# Designing a minibinder against a bacterial GYD domain protein

The target is a bacterial GYD domain-containing protein, possibly a single domain of it. Its site combines a largely nonpolar helix face, acidic at one end, with a neighbouring strand whose backbone is open to hydrogen bonding.

Target sequence: MAHFLFQWTYTDRAIKAMLDKPQDRAGELRKAVEAFGGKVHQFFFSIGAYDGVAVLEFPDIESCAACNLTLAGAGANRTQLITLLLSPAEGHGAMQTASQTRTGYQPPVGYSWPSVG

Starting 90-residue minibinder: GIRMRFRSLNLILSPRDAAIAEAKLRRIVAPFEDATVDVYFVLEDGIPTAILYIVEGETYLKVRLIIAKDRNGDPYFPTMRVEPLDPRDR

Predicted complex (target, then binder):
């Protein structure tokens, strides 16, 4: 199971509809997420660049993306952003892997350093 | 059915990585019943990105998926952004 941050904005029409008929948006999201084998851990409306934020869990990235596309197809959201999250343990493991790995990566060309005379 | 069309020059993914990415994209769009999906693999601000334009009936979506590599070196999509588009622009 993997965890995701889901952030969205509503269309103007969707906002008007919710003001005309206040409703349970967390319940509706839970229904859609569970149909793809997922779980809603947290749901909040937010102030700022996004109208809502949720922490979701799904069997894999593809299930999360597929669920998200069905929400987009329903037409109430203007934008949706999904971000894969790591647990503290997963983040720690990634740090260990990074510290133990030699890549040979070279920074992009065209960046100049002062010459040493 | 779903008609996926890969419309970009593949300048950023190896044939192996493109095949893996395509298989994952087919799973992602599988819930659509009768859609056309145009797929572009591009660099957006230097970041490998899959851009999908999905059309089904009156639904027209732009999807942006950042392409990263997992610990096995396989491509995957840690971030997805979806925006509805004006059907008159397609």
């Amino acid at each position: 199971m993997a965890h995701f941050l889901f952030q969205w904005t509503y269309t103007d029409r969707a906002i008007k509809a919710m003001l005309d008929k206040p409703q349970d948006r967390a319940g509706e999201l839970r229904k859609a997420v569970e149909a793809f084998g997922g779980k809603v851990h947290q749901f909040f409306f937010s102030i700022g660049a996004y109208d809502g934020v949720a922490v979701l869990e799904f069997p894999d990235i593809e299930s999360c993306a597929a669920c998200n596309l069905t929400l987009a197809g329903a037409g109430a959201n203007r934008t949706q952003l999904i971000t894969l999250l790591l647990s503290p343990a997963e983040g720690h493991g990634a740090m260990q892997t990074a510290s133990q790995t030699r890549t040979g990566y070279q920074p992009p060309v065209g960046y100049s350093w002062p010459s040493v005379g | 059915g779903i008609r996926m069309r890969f419309r970009s020059l593949n300048l950023i993914l190896s044939p192996r990585d493109a095949a893996i990415a395509e298989a994952k994209l087919r799973r992602i769009v599988a819930p659509f019943e009768d859609a056309t999906v145009d797929v572009y693999f591009v660099l957006e601000d230097g970041i490998p990105t899959a851009i999908l334009y999905i059309v089904e009936g009156e639904t027209y979506l732009k999807v942006r998926l950042i392409i990263a590599k997992d610990r096995n070196g396989d491509p995957y999509f840690p971030t997805m952004r979806v925006e509805p588009l004006d059907p008159r622009d397609r």

All structures and binding effects here are predictions rather than measurements, and may be mistaken.

At the start, binder P78, M80 and V82 make backbone hydrogen bonds with target L84, I82 and Q80, respectively. Binder I28, F32, I54, V63, M80 and V82 gather around L69 on the target helix. In the binder's first helix, K24 forms a salt bridge with target E62, and R27 with target D60 and E62.

Each design is made from and compared with the template, meaning the best design so far, initially the starting sequence. Residues belong to the binder unless marked as the target's.

## S8→G

S8→G leaves the ranking about the same. Neither residue makes steady target contact from this position in the first strand, which probably explains the indifference. The template keeps serine.

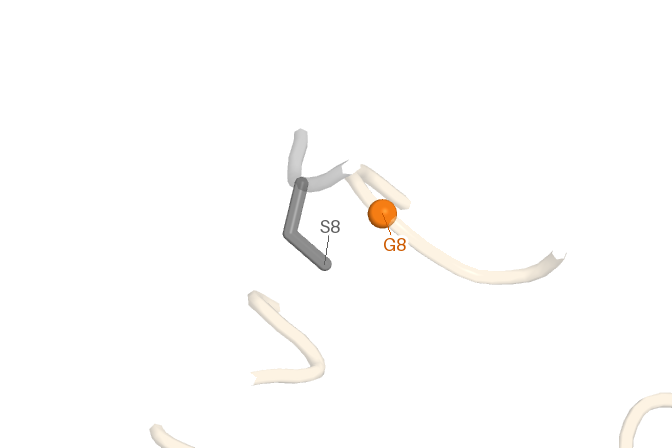
S8→G has no target residue near enough to draw; close-ups show old side chains in gray, new ones in orange and target residues in blue. Each close-up shows one of several predicted models, with close polar atoms joined by dashes; the text follows the consensus of the predictions, so the two can differ.

## F32→R, P78→M, P84→Y

Together, F32→R, P78→M and P84→Y rank lower. In the template, loop residues F32 and P78 rest against target L69 and L84, respectively, while P84 meets target N77 and R78. The variant cannot be placed reliably, so its contacts are unknown. A charge beside the target's leucine is one plausible cost.

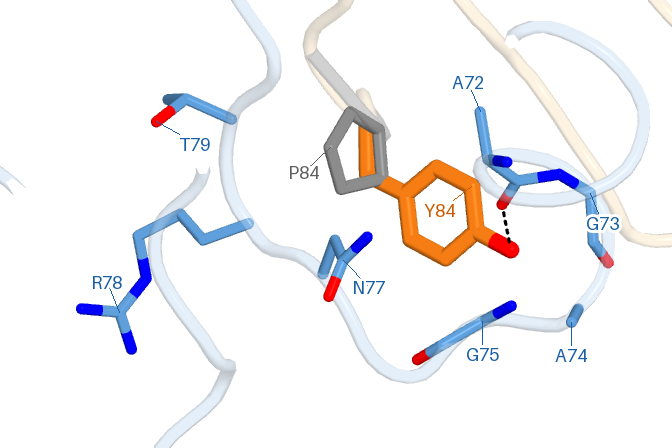
P84→Y with target A72 to G75 and N77 to T79.

## I28→F, T59→N, R81→L, P84→W

The set I28→F, T59→N, R81→L and P84→W is disfavored by the calculation. Helix residue I28 normally fits against target E62, A65 and L69, whereas T59 and R81 only graze the target. No dependable complex emerges. The rings at 28 and 84 may be too bulky, but their effects cannot be separated.

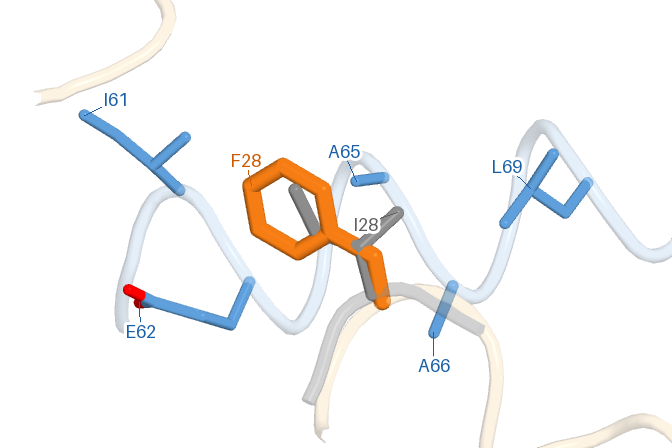
I28→F with target I61, E62, A65, A66 and L69.

## R27→Y, T79→M, M80→Q

Combining R27→Y, T79→M and M80→Q gives a predicted loss, and the binding geometry becomes uncertain. Tyrosine cannot replace R27's salt bridges, and glutamine puts a polar amide where methionine lies against target A65, N68, L69 and I82. Either seems a likelier cause than the change at peripheral T79.

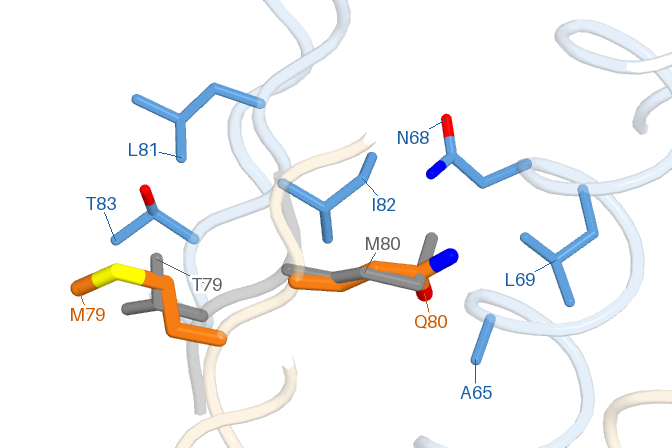
M80→Q and T79→M with target A65, N68, L69 and L81 to T83.

## R27→S, L61→F, V82→M, P84→Y

With R27→S, L61→F, V82→M and P84→Y, the design ranks lower. Serine removes the charge facing target D60 and E62, while the other changes enlarge strand residues near target A72, N77 and R78. Lost charge pairing and crowding are both possible, though there is no trustworthy structure to check.

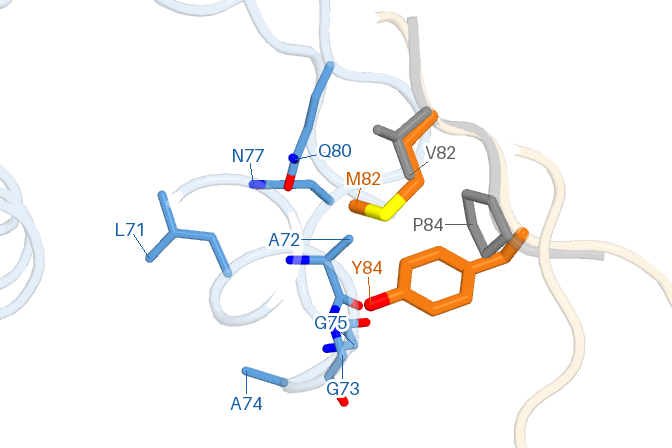
V82→M and P84→Y, laid onto the template's pose, near target A72, G75, N77 and Q80.

## I20→V, Y76→M, T79→S, V82→I

I20→V, Y76→M, T79→S and V82→I bring a large predicted gain. In the pairing strand, I82 keeps valine's backbone bond to target Q80 and its contacts with target L69 and A72, and now also packs against target N68 and Q80. M76 meets target I61 as tyrosine did, S79 stays peripheral, and V20 has no steady contact. K24 loses its salt bridge to target E62.

Fuller packing at 82 may help, but no change is tested alone. All four enter the template.

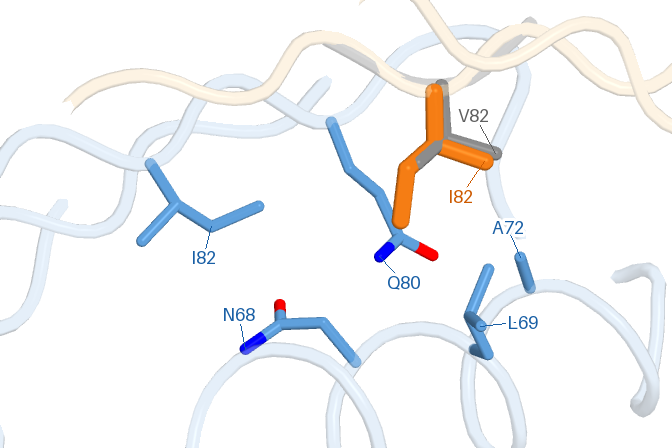
V82→I with target N68, L69, A72, Q80 and I82.

## I54→Q, M76→E, P78→A, M80→F

On the new template, I54→Q, M76→E, P78→A and M80→F are predicted to be severely damaging. Polar groups replace the nonpolar partners of target L69 and I61, alanine offers target L84 less surface, and a rigid ring replaces methionine beside target A65 and I82. Any of these could explain why the binder finds no convincing position.

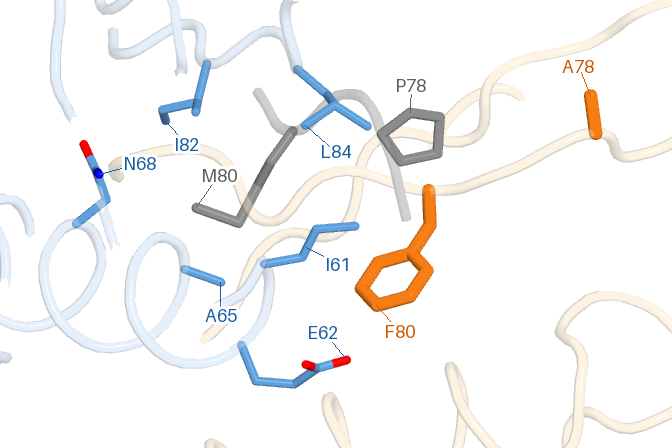
M80→F and P78→A, overlaid on the template's pose, with target A65, N68, I82 and L84.

## K24→R, F77→Y, P78→V

The design carrying K24→R, F77→Y and P78→V ranks far lower. In the template, K24 leans on target E62, F77 brushes target I61, and P78 packs and hydrogen-bonds with target L84. The new contacts are unresolved. Proline may hold its loop in a shape suited to pairing, a restraint valine would relax.

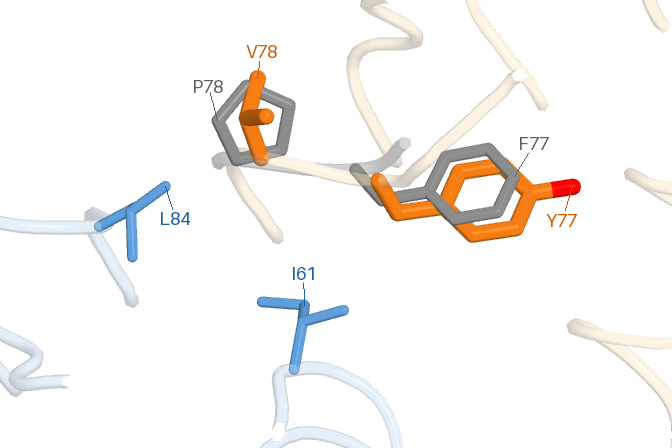
P78→V and F77→Y with target I61 and L84.

## K24→L, S79→T, R81→A

K24→L, S79→T and R81→A are strongly disfavored. S79 and R81 only skim the target strand, and K24 lies against target E62. Removing positive charges near an acidic site may hurt, but the variant has no reliable arrangement to confirm this.

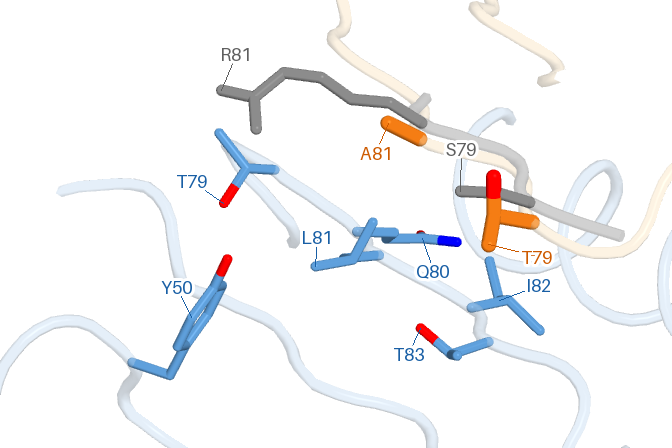
R81→A and S79→T with target Y50 and T79 to T83.

## K24→H

K24→H alone produces a large predicted loss, leaving the binder's placement in doubt. Lysine contacts target E62 in this template even without a salt bridge. Shorter, stiffer and mostly neutral, histidine probably suits that acidic neighbour less well.

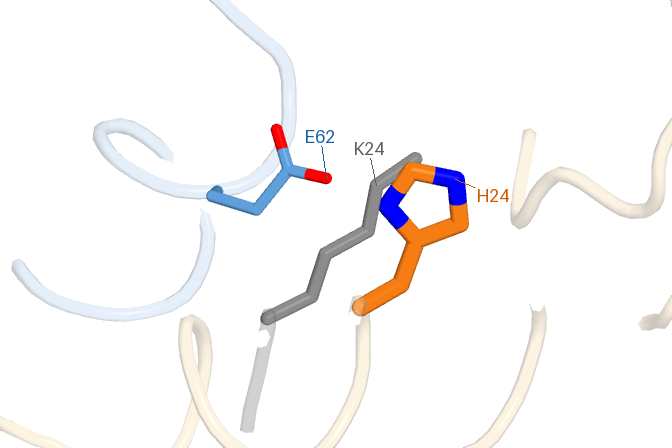
K24→H with target E62.

## I28→W, V63→W, R81→H

Introducing I28→W, V63→W and R81→H sends the design far down the ranking. I28 sits against target E62 and A65, V63 just reaches target L69, and R81 is peripheral. The calculation settles on no clear complex, perhaps because the tryptophans hold the binder away from the target helix.

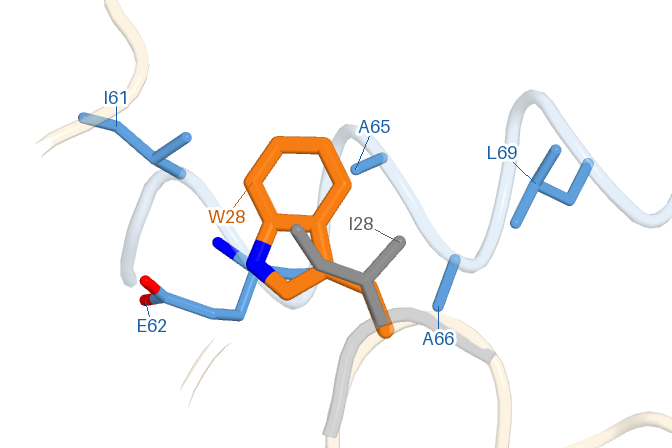
I28→W, placed on the template's pose, with target E62, A65, A66 and L69.

## K24→L, F32→V, L61→I

For K24→L, F32→V and L61→I, the predicted loss is large. The original residues touch target E62, L69 and A72, respectively, and the replacements cannot be located with confidence. Lost charge at 24, less coverage from 32 and altered branching at 61 could each contribute.

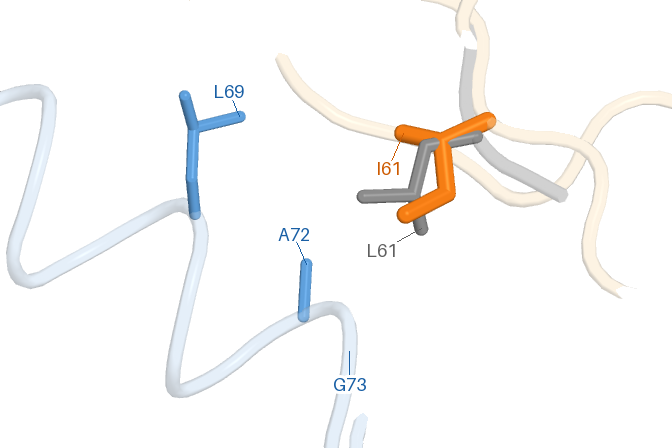
L61→I with target L69, A72 and G73.

## K24→R, T59→L, I82→V, P84→L

K24→R, T59→L, I82→V and P84→L are predicted to be tolerated, ranking about level with the template. R24 forms a salt bridge with target E62, and L59 presses on target G73, which threonine only grazed. L84 trades proline's contact with target N77 for target G75 and adds a backbone hydrogen bond to target R78. S79 gains a bond to the backbone of target I82.

However, V82 retains only its contacts with target Q80, and I54 leaves target L69. Gains and losses may cancel, and the template stays as it is.

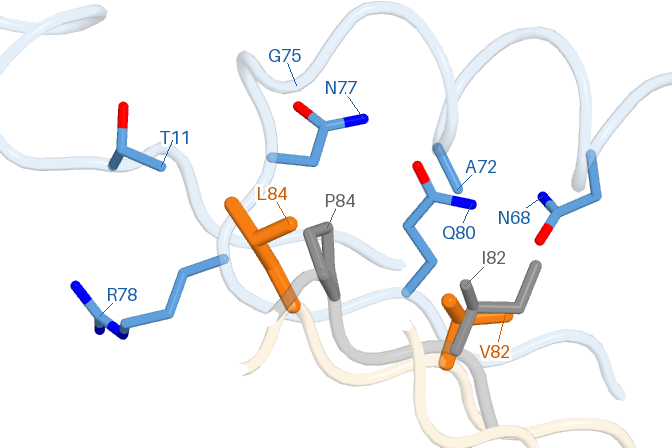
I82→V and P84→L with target N68, A72, G75, N77, R78 and Q80.

## K69→P, S79→T, I82→V

The combination K69→P, S79→T and I82→V is favored by the calculation. Strand position 69 has no steady target contact before or after, and 79 remains marginal. V82 keeps its packing and backbone bond with target Q80 but gives up target N68, L69 and A72. These contacts do not explain the gain.

All three changes carry forward. Positions 79 and 82 are now back to their starting residues, so the advantage over the start rests on some combination of I20→V, K69→P and Y76→M.

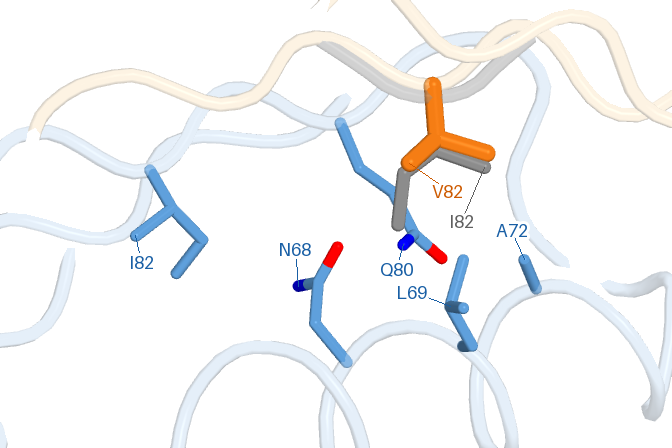
I82→V with target N68, L69, A72, Q80 and I82.

## F32→D, P78→I, R81→M, D86→E

Against this template, F32→D, P78→I, R81→M and D86→E rank far lower. R81 and D86 have little or no target contact, so suspicion falls on the carboxylate replacing the ring at target L69 and on the loss of proline at target L84. The variant's own interface is undefined.

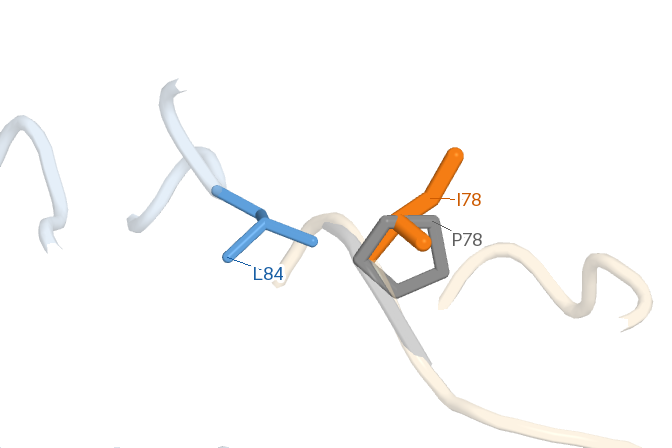
P78→I, superimposed on the template's pose, with target L84.

## P31→Y

By itself, P31→Y is predicted to be highly damaging. The loop proline nestles against target F36, A66 and T70. Tyrosine keeps target F36 and A66 but loses target T70, and M80 separates from target L69. The larger ring seems to disturb packing beyond its own position.

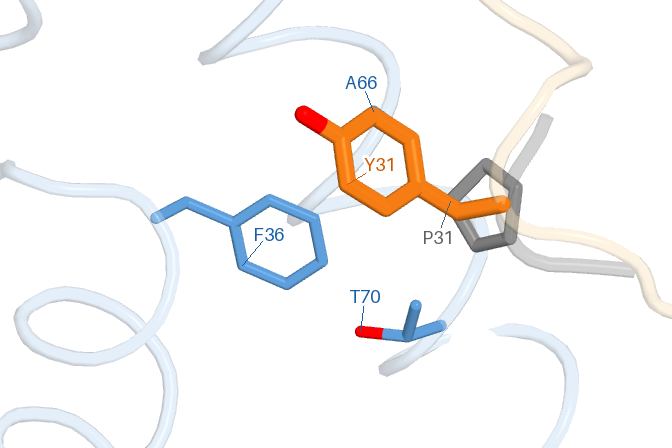
P31→Y with target F36, A66 and T70.

## L61→Y

The single change L61→Y is strongly disfavored. Leucine reaches from a binder strand to target A72, while the tyrosine variant yields no credible docking. Alanine allows a close approach to the helix, which may leave too little room for a long ring with a polar tip.

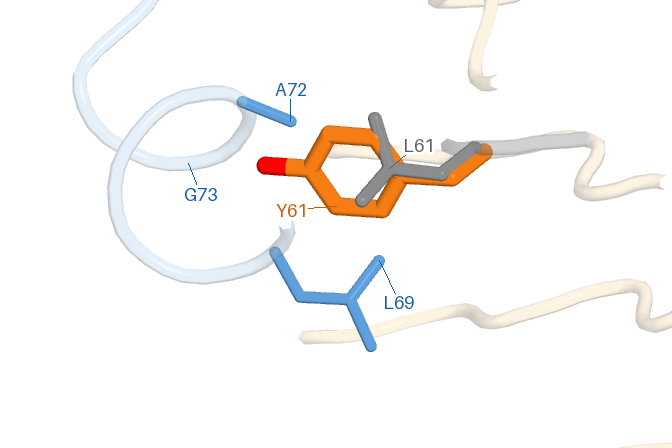
L61→Y with target L69, A72 and G73.

## I28→K, V63→M, M80→F, R88→D

I28→K, V63→M, M80→F and R88→D amount to a large predicted loss. I28 and M80 both cover target A65 and L69, with V63 at the margin and R88 making no steady contact. Burying a charge and adding bulk could spoil this patch, although the resulting structure is too uncertain to tell.

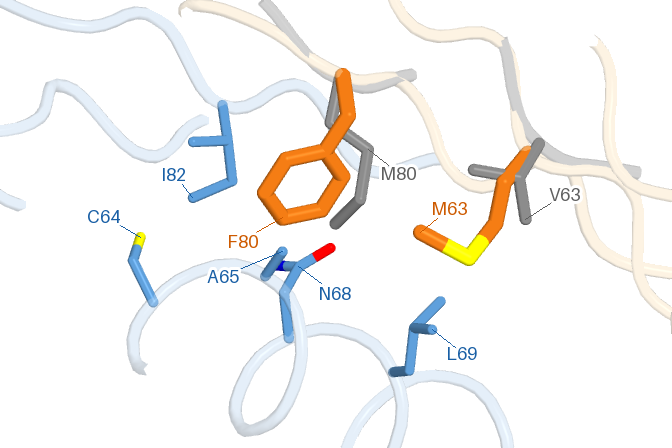
M80→F and V63→M, set onto the template's pose, with target A65, N68, L69 and I82.

## P84→L

On its own, P84→L is predicted to be advantageous. Proline touches target N77 and R78; leucine lies against target G75 and R78 and forms a backbone hydrogen bond with the latter. T59 also gains a hydrogen bond to the backbone of target G73.

Leucine has the backbone NH that proline lacks, which probably lets the strand pairing extend. That bond is no guarantee of a gain, since it also appears in the earlier, level-ranking design containing P84→L. This time the change is kept.

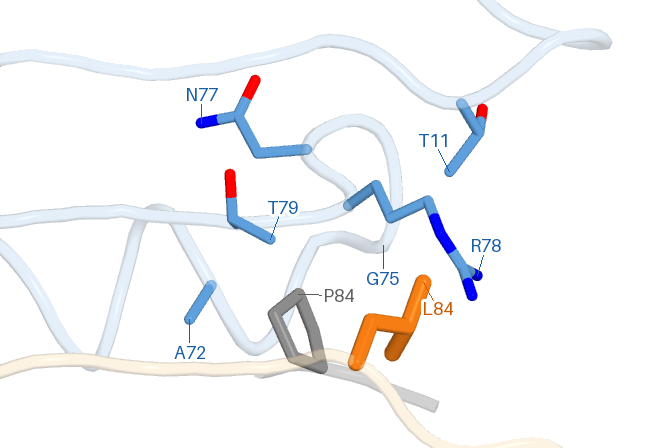
P84→L with target T11, A72, G75, N77, R78 and T79.

## The final design and what the target wants

The best design carries I20→V, K69→P, Y76→M and P84→L. It ranks far higher than the start, and its interface is predicted with confidence.

Final sequence: GIRMRFRSLNLILSPRDAAVAEAKLRRIVAPFEDATVDVYFVLEDGIPTAILYIVEGETYLKVRLIIAPDRNGDPMFPTMRVELLDPRDR

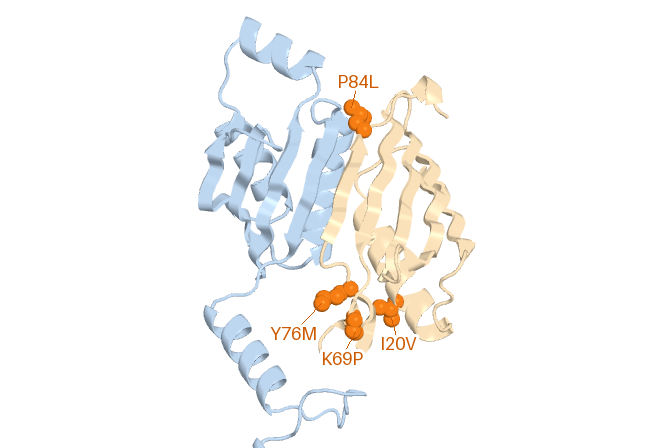
The final complex, with the target in pale blue, the binder in pale orange and side chains that differ from the start as orange spheres.

The predictions favor a binder that pairs its backbone along the target strand, using P78, M80, V82 and L84 against target L84, I82, Q80 and R78. Valine and isoleucine are both accommodated at binder position 82. Leucine is preferred to proline at 84, while aromatic residues there appear only in disfavored combinations.

Across the target helix, they favor closely fitting nonpolar side chains: I28, F32 and M80 around target L69, P31 at target A66, L61 at target A72 and M76 at target I61. T59 adds a hydrogen bond to target G73. Long, positive side chains at 24 and 27 suit the acidic end, at target D60 and E62.

The clearest things to avoid are histidine at 24 and tyrosine at 31 or 61, each a large predicted loss alone. Polar or charged groups in the nonpolar patch, aromatic rings at 28 or 80, and replacements for P78 also look unfavorable, though that evidence comes only from combined changes.